The target is a DUF3368 domain-containing protein from unclassified Acidobacteriota.

Target sequence: MSIVVSDTSPIRAFHFLRQISLLQRLFGAVIIPPAVANELIHPAHPFEPLDLSVIPFVEVRAPHDQQRVAHYANSLDIGEAEAITLAAELGALLLIDEIDGRAAAAAAGIPFVGVLGVLARAKREHLIDEVRPLIDRLRTELRFRIAEKLYKEFLEANGEKV

Starting minibinder: DEEPSGELTEEDLKALEIYYETGKVIREYARKKASEEDPEELKAKAQEYADQIIAARKKGDKETLRKLLKELKELVEKFRKKLNQ

Nothing here was tested at the bench: every structure and every effect on binding is a model's prediction.

Q: Would E2L, G6L and I26L be worth adopting in the starting design, our first reference?

A: No, predicted binding declines. In the binder's opening loop, Leu2 finds the target's Phe47, and Leu6 settles against Asp97, Phe144 and Ile146. On helix 1, Leu26 keeps isoleucine's contacts. The binder's Glu10 gains a salt bridge to the target's Lys149, but its Tyr20 leaves Phe112. That lost aromatic packing may outweigh the gains.

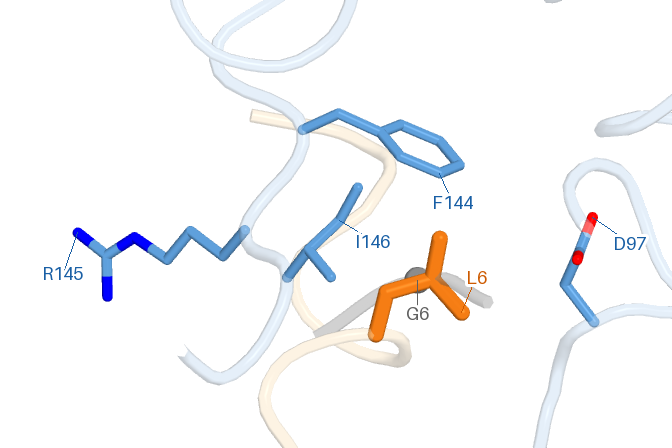
G6L beside the target's Asp97, Phe144, Arg145 and Ile146, with the old residue gray, the new one orange and the target's residues blue. Here and below, any dashes link polar atoms that lie close in one sampled model; some don't hold up in repeat predictions, and the text doesn't count them.

Q: Are E7D, A50M and I54K predicted to strengthen or weaken binding?

A: To weaken it, so the reference stays. The shorter Asp7 only grazes the target's Arg145, which glutamate lay against. On helix 2, Met50 reaches the target's Ala107 as well as Ala103, and Lys54 adds a salt bridge to Asp100 and a hydrogen bond to Ser75's backbone. But the binder shifts: its Leu16 and Tyr19 lose the target's Arg102, and its Thr22 loses Ala106. Longer side chains on helix 2 may lever helix 1 away.

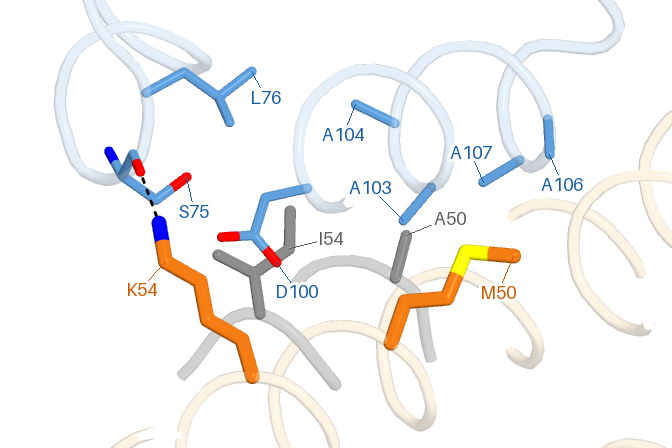
I54K and A50M near the target's Ser75, Asp100, Ala103 and Ala107.

Q: Do E7G and K45R undermine what the reference does well?

A: No, they build on it, and with better predicted binding this variant becomes the reference. Gly7 gives up most of glutamate's contact with the target's Arg145, and position 45, on helix 2, has no lasting target contact as lysine or arginine. The contacts don't explain the gain.

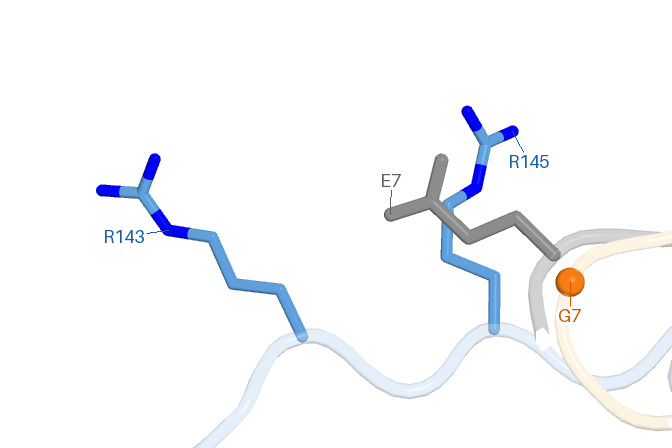
E7G near the target's Arg143 and Arg145.

Q: If we add G7Y and T9S, are they worth keeping?

A: No, modelled binding falls. Tyr7 restores packing on the target's Arg145, and Ser9 brushes Ala147, where threonine had no steady partner. The binder's Asp1 and Glu3 form salt bridges to the target's Arg143 and Arg145, and its Pro4 meets Arg143. These look like gains, so the decline is unexplained.

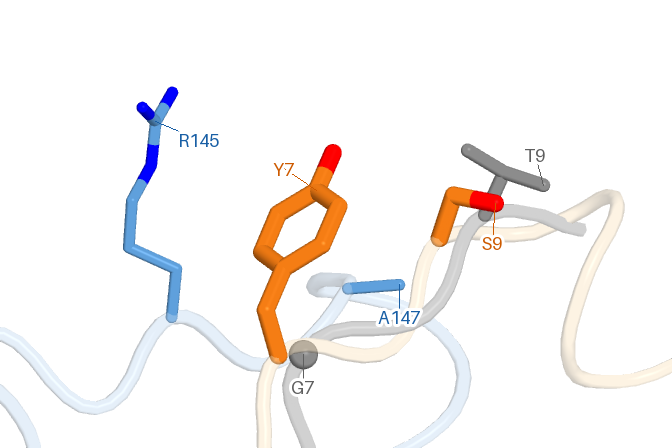
G7Y and T9S beside the target's Arg145 and Ala147.

Q: Should we expect G6E, L13I and R27K to tighten or loosen binding?

A: To loosen it greatly, and all three are dropped. Glu6 loses glycine's faint contact with the target's Phe144. On helix 1, Ile13 still meets the target's Leu150, but Lys27 only skims Gly109 and Pro111, where arginine rested. Lysine lacks arginine's broad, flat tip, which may matter here, though no change is tested alone.

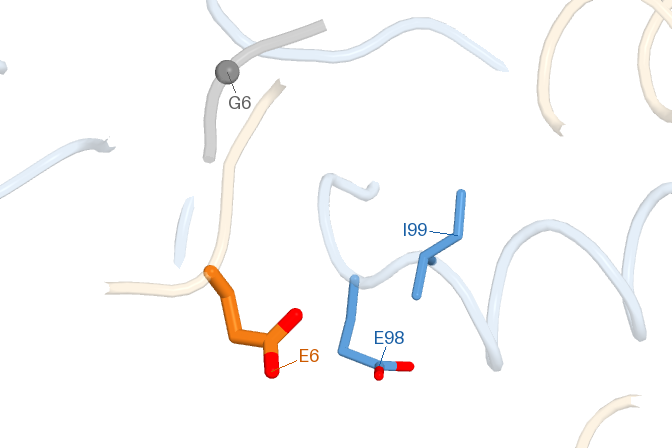
G6E near the target's Glu98 and Ile99, with the old binder laid onto the new pose.

Q: Do G7Y and L13A erode the reference's hold on the target?

A: Yes, predicted binding is weaker, and the reference stands. Tyr7 again lies against the target's Arg145. Ala13 still touches the target's Leu150, but a methyl group buries much less hydrophobic surface than leucine, a plausible cost.

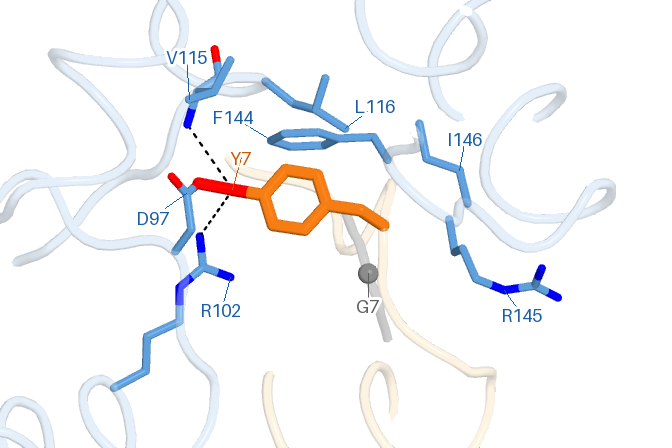
G7Y among the target's Asp97, Phe144, Arg145 and Ile146.

Q: Would Y19V, G23W and D51Q earn a place in the design?

A: No, predicted binding drops sharply, and the binder cannot be placed with confidence. In the reference, Tyr19 on helix 1 covers the target's Ile99, Arg102, Ala103 and Ala106, Gly23 grazes Ala106 and Gly109, and Asp51 on helix 2 hydrogen-bonds to His71. Valine could leave a gap, tryptophan could crowd, and glutamine removes a charge, but we cannot say which matters.

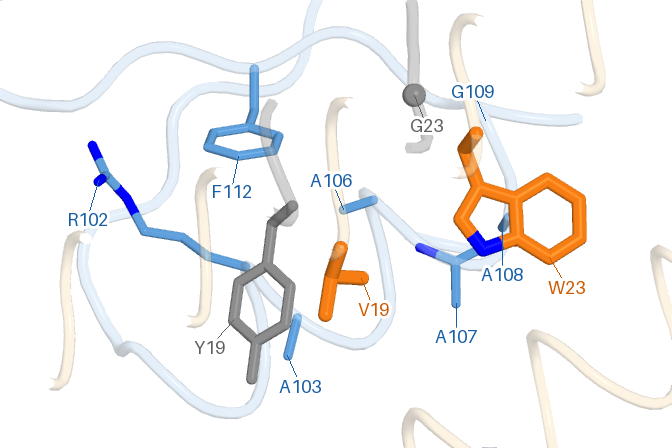
Y19V and G23W facing the target's Arg102, Ala103, Ala106 and Gly109.

Q: Which way do E3D, E10Q and A50G move predicted binding?

A: Far downward, so none is kept. Loop position 3 has no steady partner either way. Gln10 loses glutamate's charge and its light contact with the target's Lys149, while Gly50 loses alanine's packing on Ala103. Glycine also tends to destabilize helices, making A50G a reasonable suspect.

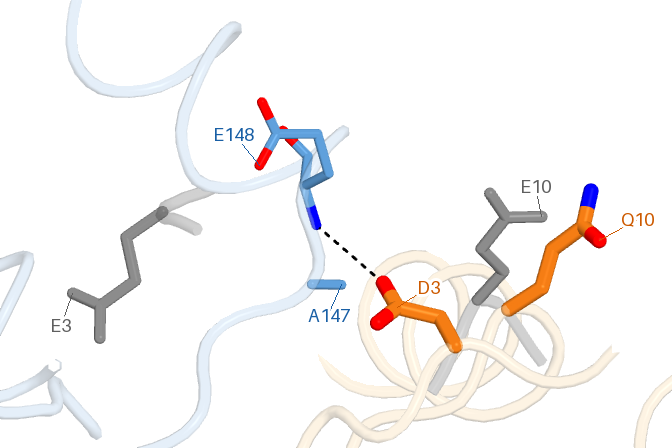
E3D and E10Q with the target's Ala147 and Glu148, the old binder laid onto the new pose.

Q: Do G6T, L16Y and I54L compromise what the reference achieves?

A: Yes, computed binding worsens, and we keep the reference. Thr6 packs on the target's Phe144 and makes a backbone hydrogen bond with Arg145, while Leu54 adds Ser75 and Leu76 to its Asp100 contact. But Tyr16 loses leucine's contact with the target's Ile99. Although the binder's Leu8 and Ala15 gain contacts, its Tyr19, Tyr20 and Ala50 lose the target's Ala106, Phe112 and Ala103, respectively. The larger ring at 16 may disturb the central fit.

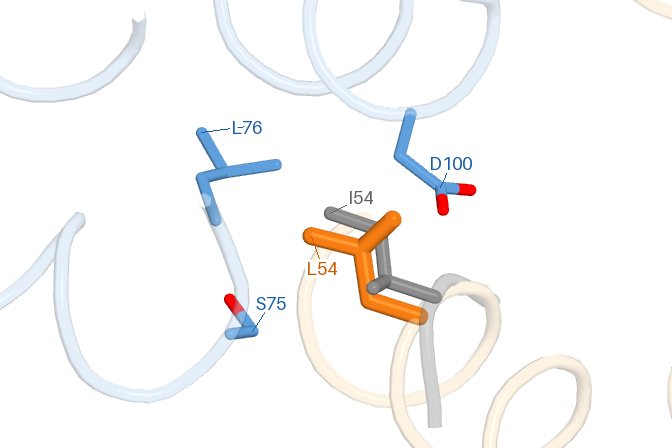
I54L beside the target's Ser75, Leu76 and Asp100.

Q: Are S5E, G7Y and P39K worth taking on?

A: Yes, predicted binding improves, and this is the new reference. Serine at 5 brushed the target's Asp97 and Arg145; glutamate instead brushes Ser9, Arg12, Phe47 and Phe144, perhaps favoring Arg12's positive charge. The binder's Tyr7 and Pro4 rest on the target's Arg145, and its Leu8 gains Leu150. Lys39 has no steady target contact, though replacing proline may stabilize helix 2. G7Y also appeared in two losing rounds, so the accompanying changes seem to matter.

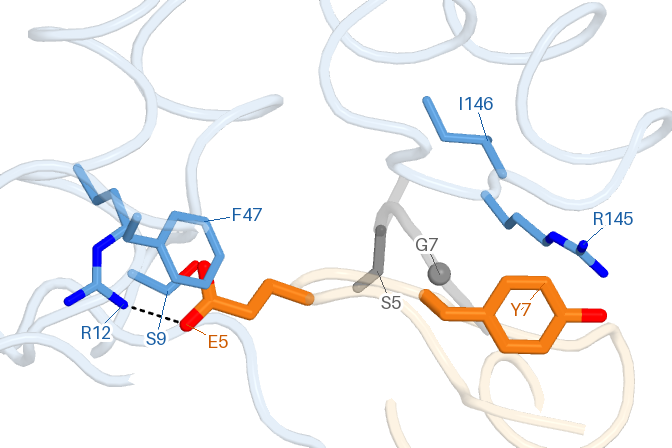
S5E and G7Y near the target's Ser9, Arg12, Phe47 and Arg145, with the old binder laid onto the new pose.

Q: Are G6E and Y20W expected to strengthen or weaken binding?

A: Neither; it stays about level, and the reference remains. Trp20 packs on the target's Phe112 as tyrosine did. Glu6 keeps only Arg145 among glycine's light contacts. The binder's Pro4 leaves that arginine, and its Leu8 loses a backbone hydrogen bond to the target's Ala147. G6E is tolerated here, hinting that round five's drop owed more to the helix changes.

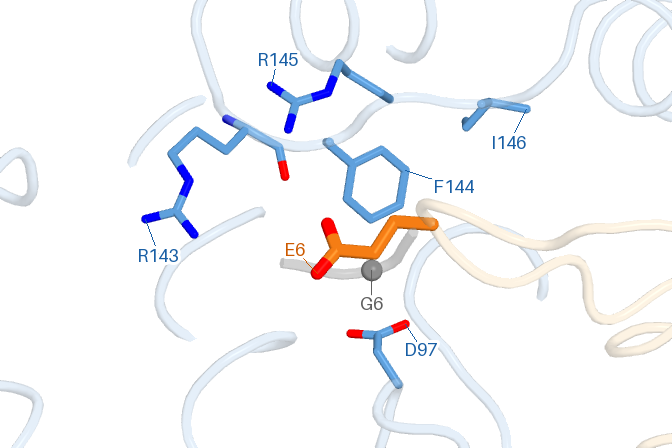
G6E near the target's Asp97, Phe144 and Arg145.

Q: Do E10V and A46S undercut the reference?

A: No, they keep pace in the prediction, without replacing it. Val10 trades glutamate's packing on the target's Lys149 for a slight touch on Ala147, so a negative charge seems dispensable here. On helix 2, Ser46 is small enough to sit against the target's Ala107 as alanine did.

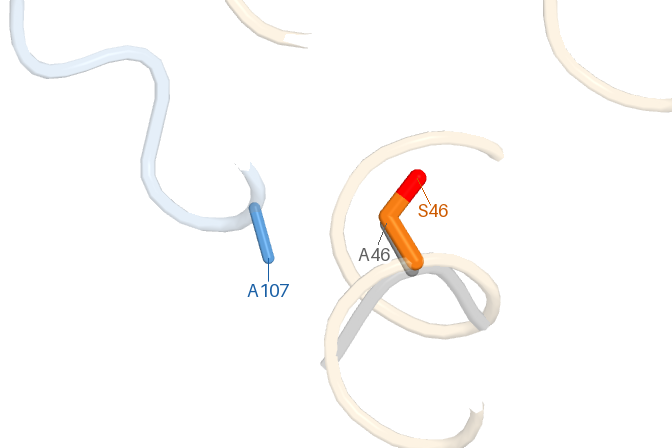
A46S against the target's Ala107.

Q: Would L8Y and G23Q be worth keeping?

A: Not especially; predicted binding barely changes, so they are left out. Tyr8 retains the target's Ile99 but exchanges Leu150 and the Ala147 backbone bond for hydrogen bonds to Arg102 and Asp97's backbone. Gln23 packs on the target's Ala106 and Gly109, which glycine only grazed. Gains and losses may cancel.

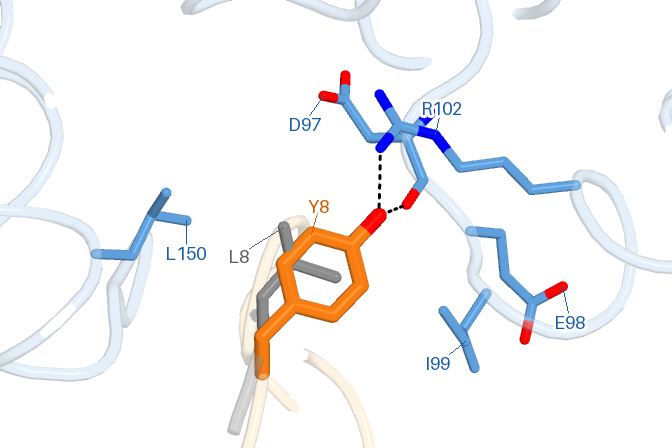
L8Y among the target's Asp97, Ile99, Arg102 and Leu150.

Q: Do Y19W, R27K and A46E raise or lower predicted binding?

A: They lower it steeply, leaving no reliable pose, and are discarded. Tryptophan may not fit tyrosine's place along the target's Ile99 to Ala106. Lysine again replaces the arginine lying on the target's Gly109 and Pro111, and glutamate brings bulk and charge where alanine met Ala107. Any of these could be responsible.

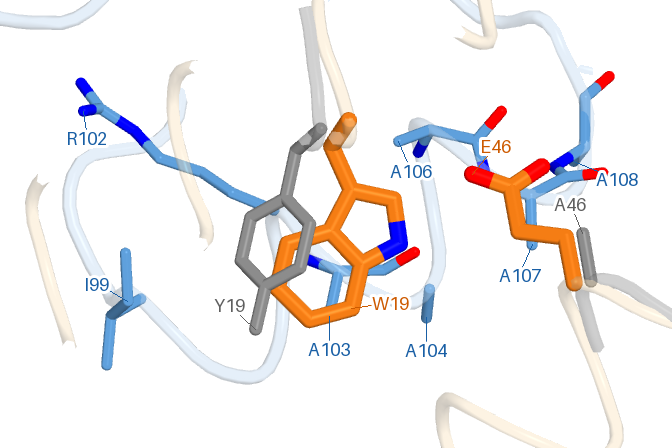
Y19W and A46E near the target's Ile99, Arg102, Ala103 and Ala107, with the variant laid onto the earlier design's pose.

Q: Do L8R and R57I undermine the reference's strengths?

A: Yes, severely by prediction, and no dependable pose emerges. Leu8 lay against the target's Ile99 and Leu150, a hydrophobic spot that may resist arginine's charge. Arg57, on helix 2, packed on the target's Ile99 and formed a salt bridge with Asp100, which isoleucine cannot make. Both changes are dropped.

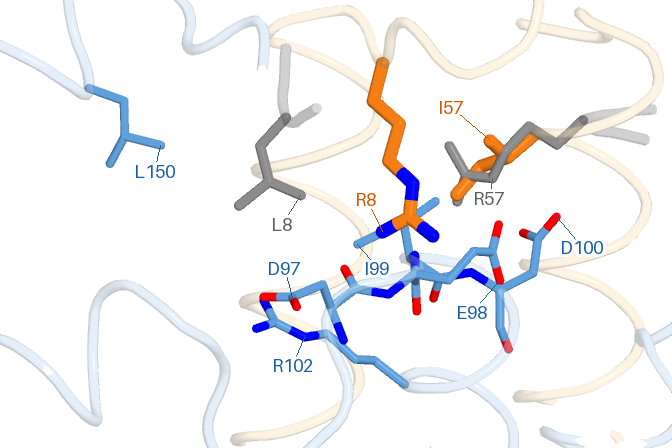
L8R and R57I near the target's Ile99, Asp100 and Leu150, with the variant laid onto the earlier design's pose.

The best design comes from round ten. It differs from the start by S5E, E7Y, P39K and K45R, and is predicted to bind far better, with a confidently modelled interface.

Final sequence: DEEPEGYLTEEDLKALEIYYETGKVIREYARKKASEEDKEELKARAQEYADQIIAARKKGDKETLRKLLKELKELVEKFRKKLNQ

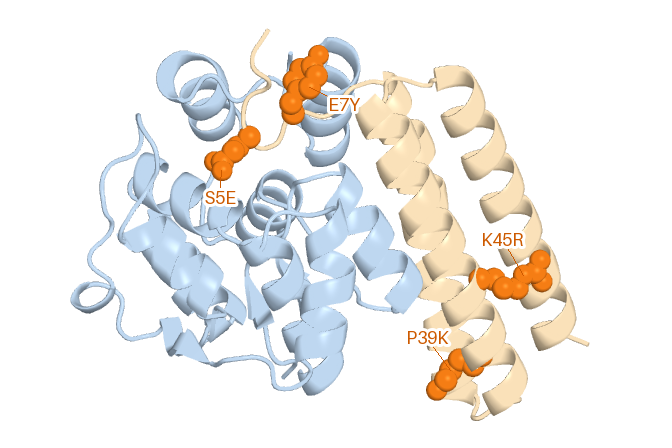
The whole final complex, with the target pale blue, the binder pale orange and the side chains that differ from the start as orange spheres.

What does this target want? Every round combines changes, so these preferences are inferences. On binder helix 1, the predictions favor Leu13 against the target's Leu150, Leu16 and Tyr19 over Ile99 and Arg102, an aromatic ring at 20 for Phe112, and Arg27 along Gly109 and Pro111.

On helix 2, they favor small side chains facing the target's alanines: alanine or serine at 46, and alanine at 50. Beside these, Ile54 packs on the target's Asp100, Arg57 pairs with its charge, Asp51 hydrogen-bonds to His71, and Lys58 to Ser75's backbone. In the binder's loop, leucine or tyrosine at 8 suits the target's Ile99, and Tyr7 on Arg145 is favored in company with Glu5 and Lys39.

The predictions argue against replacing the binder's Tyr19, Arg27 or Arg57, putting charge at 8 or 46, and making 50 larger or smaller. Above all, they disfavor new contacts gained at the cost of helix 1's fit against the target.